User: The target is a chagasin domain-containing protein (proteinase inhibitor I42) from Actinomycetes, and the binder is a 93-residue minibinder.

Target: MAEVQVTDSGRVTSRVGDTVVVRLPENAATGYVWSVASLGDGLLLEEDSGSPVGSLSGGAPGEHVVRVQAEEPGTWHIDLQLARGWEAGPAEEKRITVEVS

Starting design: GEYILLIVVKRDEKNPDDYFYIRNLYDPEKRRYLPGQRADAENFDPDKLTQDPTVELKLDKGPVTVTLENVEFEENEDIPDSFIGIKTVTINQ

How does the binder sit?

Reply: Binder Leu6, Val8, Ile22 and Ile79 gather around the target's short Ala28–Thr30 helix, where binder Asn24 hydrogen-bonds to the Ala28 backbone. Binder Tyr26, Arg31, Arg32 and Tyr33 bond to the target backbone between Asp48 and Pro52. Binder Gly36 forms backbone hydrogen bonds with target Gly31 and Gly85, while binder Ile22 and Arg38 lie against target Trp86. All structures and outcomes here are computed, with no experiment behind them.

User: Determine whether predicted binding rises after the binder mutation N24S.

Reply: Yes, it rises, and this design becomes the reference. On strand 2, serine keeps asparagine's packing and backbone hydrogen bond with target Ala28. The shorter polar side chain may fit more easily beside the helix, though the contacts are unchanged.

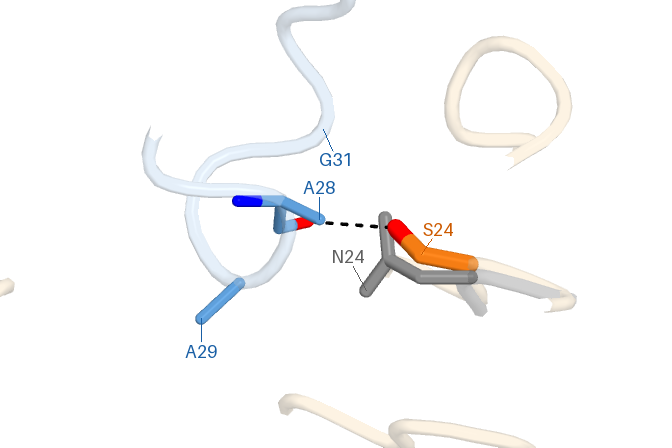
N24S, with the old side chain gray, the new one orange, and target Ala28, Ala29 and Gly31 blue. Only one of the repeated predictions is pictured each time, with dashes for its possible hydrogen bonds; the text follows the consensus of the predictions, so the two can differ.

User: Is predicted binding diminished in the K87V variant?

Reply: Yes, greatly diminished. Neither residue at this strand 7 position has a lasting target contact. Elsewhere, binder Pro35 loses its packing against target Arg84, which suggests an indirect effect but hardly explains its size.

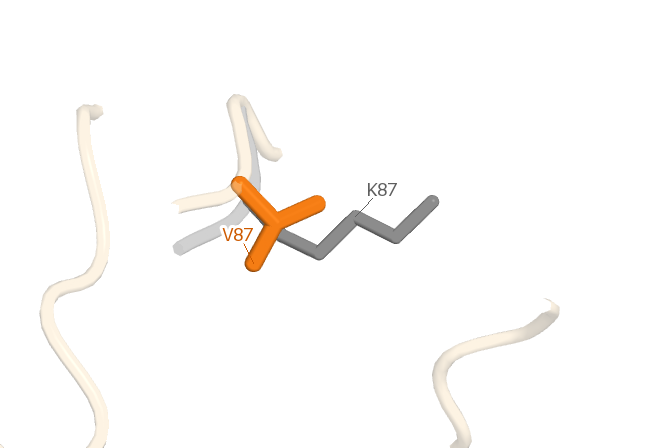
The binder's K87V mutation.

User: Does the variant with L6H, R32M and R38K hold the target more tightly in the model?

Reply: Seemingly not; its grip loosens sharply. In the reference, binder Leu6 touches target Ala28, binder Arg32 meets target Asp48, Ser49 and His64, and binder Arg38 rests on target Trp86. The variant cannot be placed reliably, and no single mutation can be blamed.

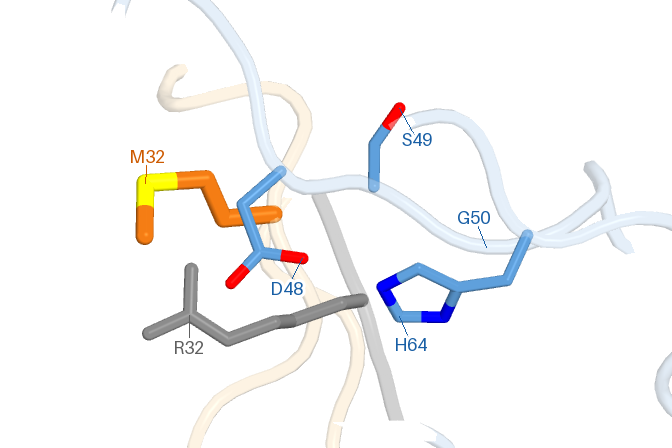
R32M with target Asp48, Ser49, Gly50 and His64.

User: Should R38W be considered a downgrade from the reference?

Reply: Yes, a large predicted downgrade. Tryptophan on strand 4 lies against target Trp86 as arginine does, and binder Tyr33 even gains a hydrogen bond to the target's Ser51 backbone. The contacts don't explain the drop; perhaps a rigid ring fits less well than a flexible cation.

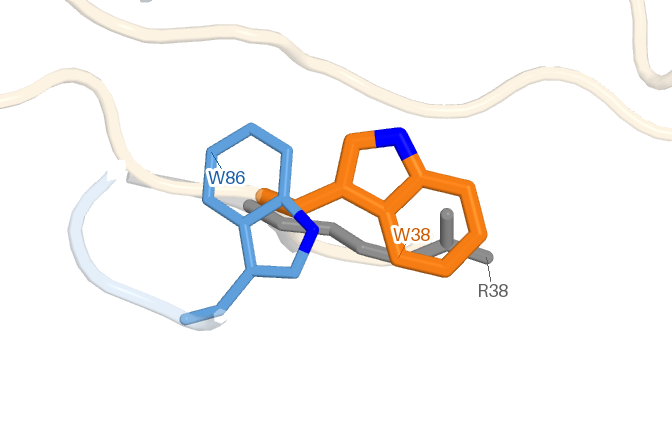
R38W with target Trp86.

User: Determine whether predicted binding rises after R38K alone.

Reply: No, it stays flat, and the reference keeps arginine. Lysine preserves the packing against target Trp86. Both residues offer a long chain and a positive charge, which suit an aromatic face and may explain why lysine is tolerated where tryptophan is not.

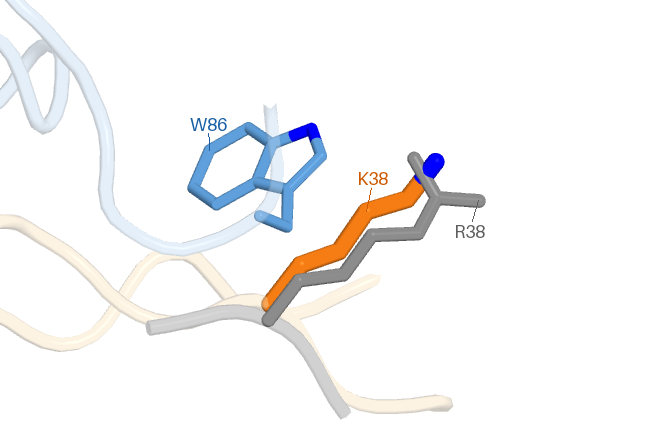
R38K with target Trp86.

User: Is modelled binding diminished with R32K, R38W and D78L together?

Reply: Yes, severely, and no dependable pose emerges. The mutations alter the binder's partners for target Asp48 and Trp86, and leucine cannot make a side-chain hydrogen bond where binder Asp78 bonds to target Asn27. R38W is damaging alone, but the others' shares are unknown.

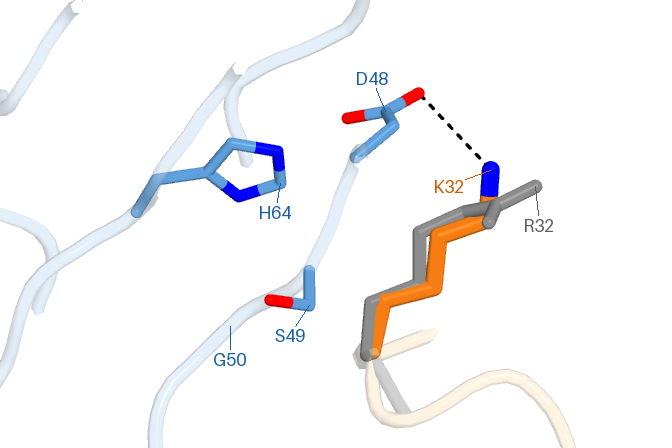
R32K with target Asp48, Ser49, Gly50 and His64.

User: Is the K30Y variant expected to hold on more tightly?

Reply: Seemingly not; its predicted grip stays similar, so the reference stands. The loop lysine only grazes target Asp48, and tyrosine merely brushes Asp48 and Ser49. The position is probably too peripheral for the ring to help.

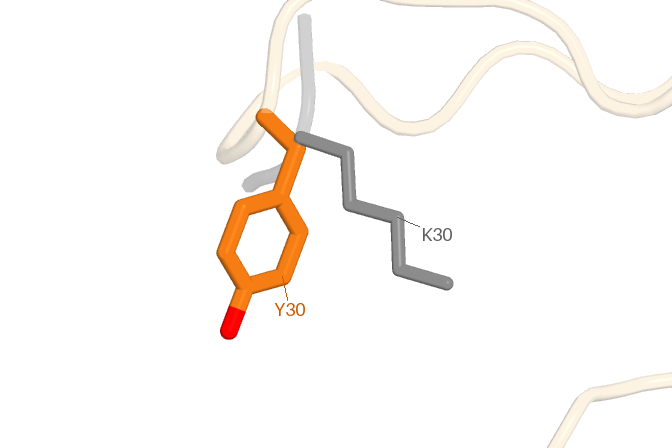
The binder's K30Y mutation.

User: Would Y26L count as a downgrade?

Reply: Yes, a major predicted downgrade. Binder Tyr26, on strand 2, hydrogen-bonds to the target's Gly50 backbone and leans on its Pro52. Leucine has neither the hydroxyl nor the aromatic ring, which plausibly explains why this design finds no convincing placement.

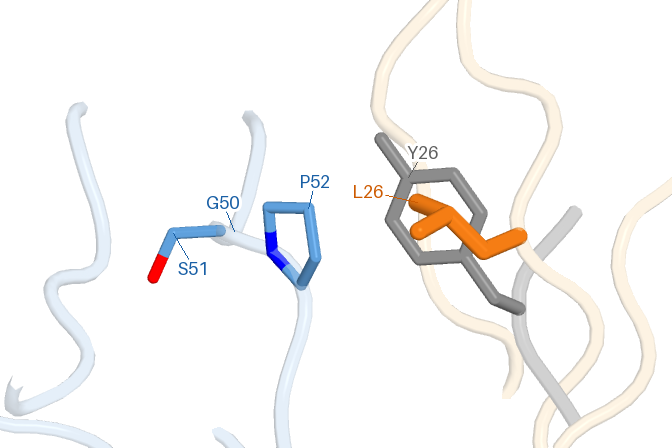
Y26L with target Gly50, Ser51 and Pro52.

User: Determine whether computed binding rises after I22S, G36Y and R38W.

Reply: No, it falls steeply, leaving the pose uncertain. Serine removes hydrophobic bulk that meets target Thr30 and Trp86, while tyrosine may crowd the loop that bonds to target Gly31 and Gly85. With the harmful R38W also present, neither effect is isolated.

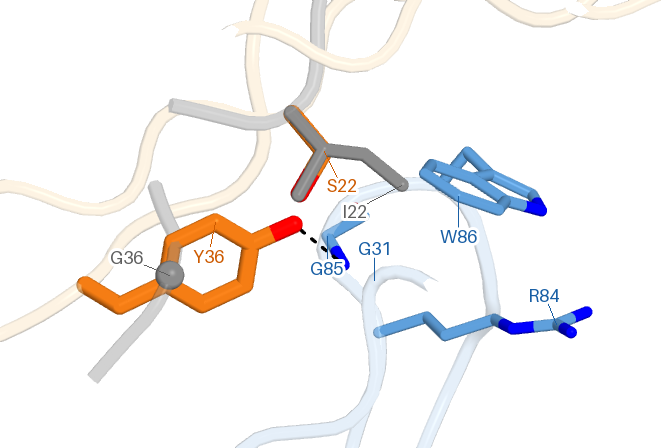
I22S and G36Y with target Gly31, Arg84, Gly85 and Trp86, the old binder overlaid on the new pose.

User: Is predicted binding diminished in the N43D variant?

Reply: No; it is enhanced, and N43D joins N24S in the reference. Neither residue at this loop position steadily touches the target. Binder Arg31 actually loses a salt bridge to target Glu47, and binder Ile86 leaves target Leu56, so the contacts don't account for the gain.

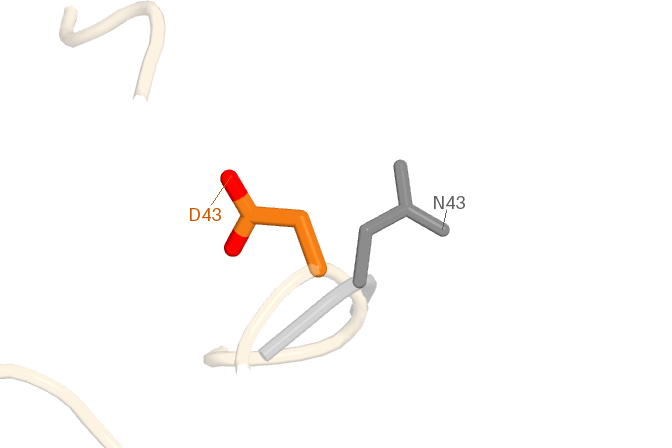
The binder's N43D mutation.

User: Does the I79R variant hold on more tightly in the model?

Reply: Seemingly not; its grip loosens. The loop isoleucine nestles against target Ala29 and Thr30, whereas arginine finds no stable contact. Their methyl groups probably favor a hydrophobic neighbor over a charged one that prefers water.

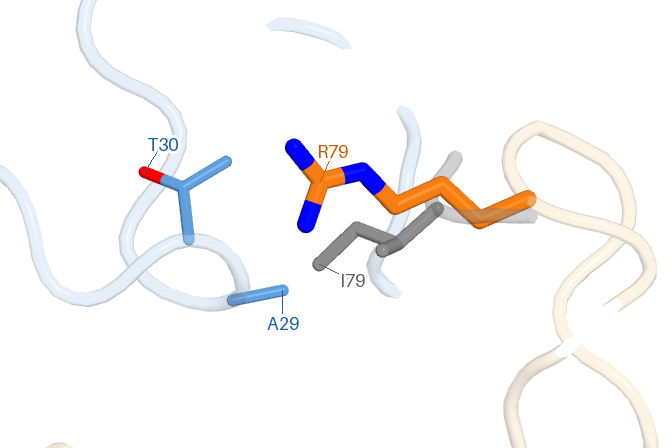
I79R with target Ala29 and Thr30.

User: Should the design with R32H, G36F and I79M be considered a downgrade?

Reply: Yes, a steep predicted downgrade. Histidine keeps arginine's contacts with target Asp48 but loses Ser49 and His64. Phenylalanine trades glycine's backbone hydrogen bonds for packing against target Ala28, Gly31, Val33 and Trp86. Methionine reaches target Thr30 but not Ala29.

Binder Ile4 and Tyr26 gain packing, but binder Leu6, Ile22 and Ser24 each lose contact with part of the target helix. Added packing apparently cannot make up for these losses, though the mutations' effects cannot be separated.

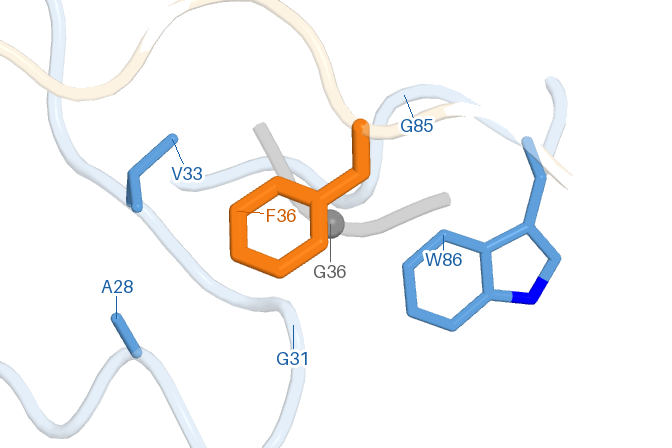
G36F with target Ala28, Gly31, Val33, Gly85 and Trp86.

User: Determine whether predicted binding rises after K87M.

Reply: No, it falls sharply, with no trustworthy pose. Binder Lys87 has no persistent target contact to explain this. Since valine also fares badly, the lysine's charge or polarity may matter to the binder itself.

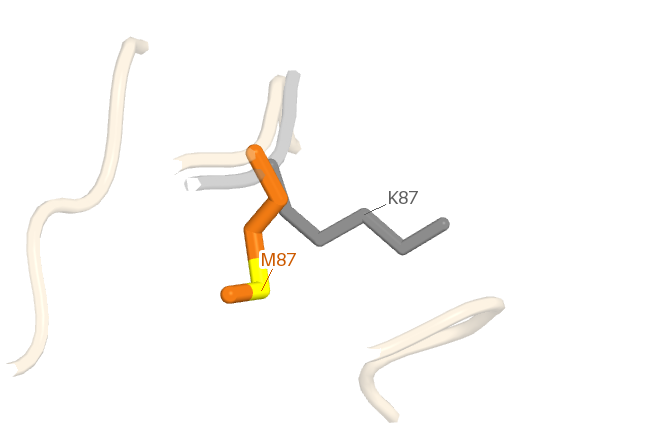
K87M, with the old binder overlaid on the new pose.

User: Is modelled binding diminished with V8T, R23L and P53V?

Reply: No; it is enhanced, and all three enter the reference. On strand 1, valine's packing against target Ala29 gives way to a hydrogen bond from the similarly shaped threonine to that residue's backbone. Binder positions 23 and 53 have no steady target contact before or after. The new bond is a plausible contributor, but no design isolates it.

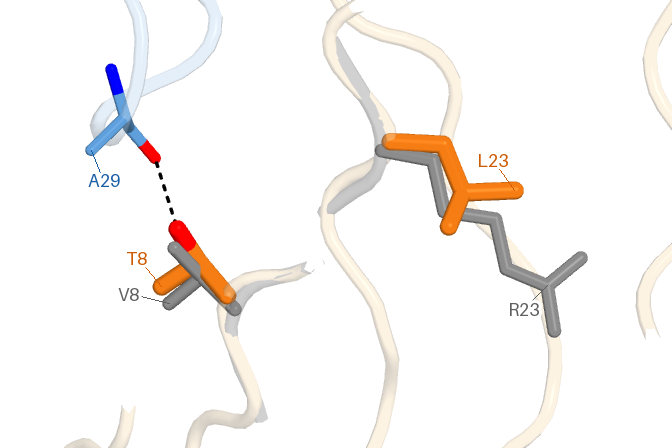
V8T and R23L with target Ala29.

User: Is the L6K variant expected to hold on more tightly?

Reply: Seemingly not; its predicted grip loosens drastically. Binder Leu6, on strand 1, covers target Ala28, Ala29 and Val53. Lysine would bring a charge into this nonpolar patch, a likely reason the complex has no reliable arrangement.

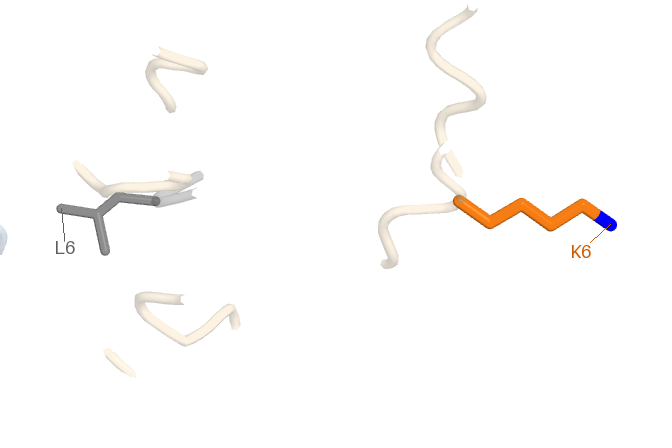
L6K, with the old binder overlaid on the new pose.

User: Is L34P a downgrade from the reference?

Reply: Yes, a predicted downgrade. Both residues only skim target Val33, so the contacts say little. Proline restricts the backbone and might strain the binder loop that carries Pro35 and Gly36.

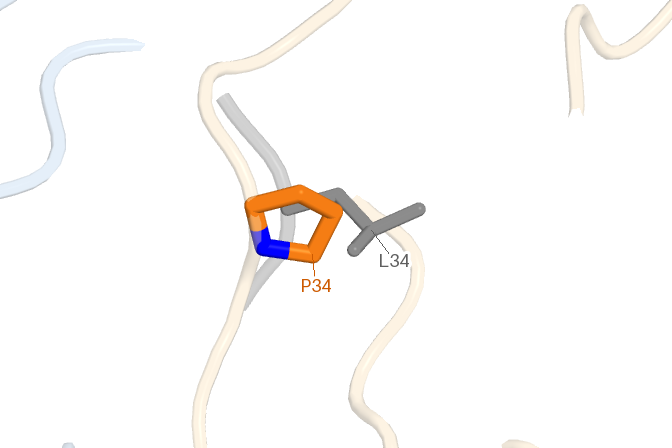
The binder's L34P mutation.

User: Determine whether computed binding rises after N15D, I22V and L49G.

Reply: No, it falls a long way, and the placement becomes uncertain. Valine shortens the side chain that meets target Thr30 and Trp86. Binder Asn15 and Leu49 sit in loops without steady target contacts, though changing them could unsettle the fold. The cause remains unresolved.

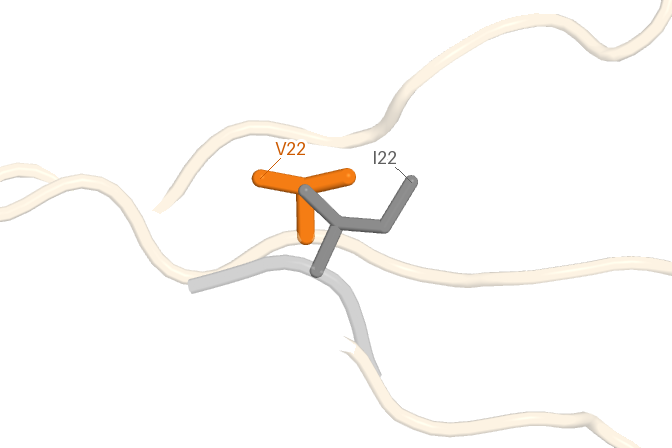
I22V, with the old binder overlaid on the new pose.

User: Is predicted binding diminished in the R32Y variant?

Reply: Yes, greatly diminished. Arginine on strand 3 bonds to the target's Asp48 backbone and lies along Asp48 and Ser49. Tyrosine retains none of this, and binder Pro35 also parts from target Arg84. A flexible, positive hydrogen-bond donor seems better suited to this polar, acidic stretch.

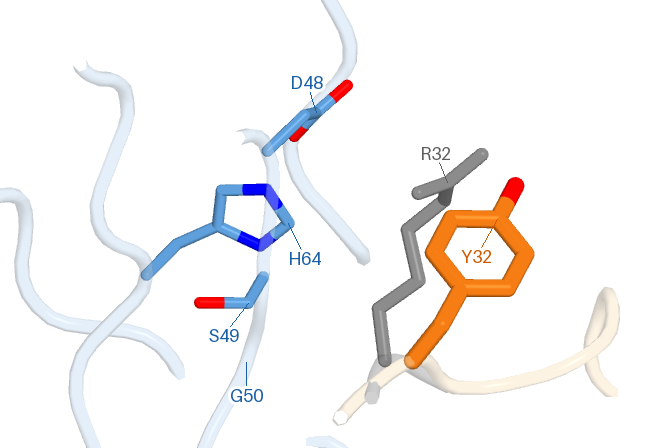
R32Y with target Asp48, Ser49, Gly50 and His64.

User: Which design is best overall, and what does this target want?

Reply: The best carries V8T, R23L, N24S, N43D and P53V. It has a confidently modelled interface and is predicted to bind far better than the start.

Final design: GEYILLITVKRDEKNPDDYFYILSLYDPEKRRYLPGQRADAEDFDPDKLTQDVTVELKLDKGPVTVTLENVEFEENEDIPDSFIGIKTVTINQ

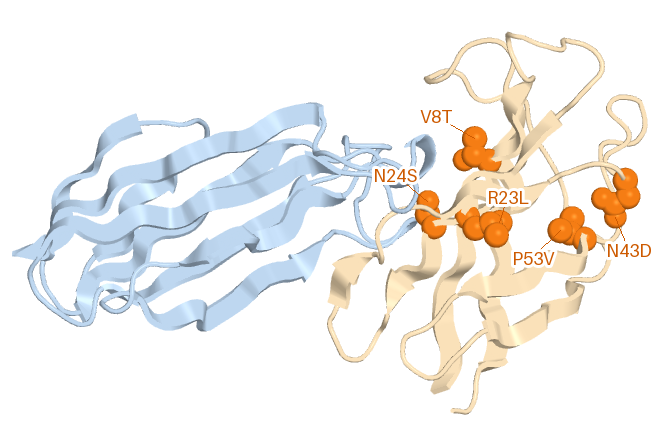
The final complex, with the target pale blue, the binder pale orange, and side chains that differ from the start as orange spheres.

Around the target's Ala28–Thr30 helix, the predictions favor hydrophobic residues at binder positions 6, 22 and 79, alongside small hydroxyl side chains that bond to its backbone: Ser24 and possibly Thr8.

Along target Asp48–Val53, they favor keeping the hydrogen bonds that binder Tyr26, Arg31, Arg32 and Tyr33 make to the backbone, with the tyrosine rings against target Pro52. Near target Trp86, they favor arginine or lysine at binder position 38 and probably glycine at 36, which lets the backbones approach closely. Away from the interface, they prefer binder Asp43 and Lys87, for reasons the contacts don't reveal.

In the binder, the predictions argue against positive charge at 6 or 79, leucine at 26, bulky aromatics at 32 or 38, proline at 34 and hydrophobic replacements at 87. Large rings at 36 are also suspect, though they appear only alongside other mutations.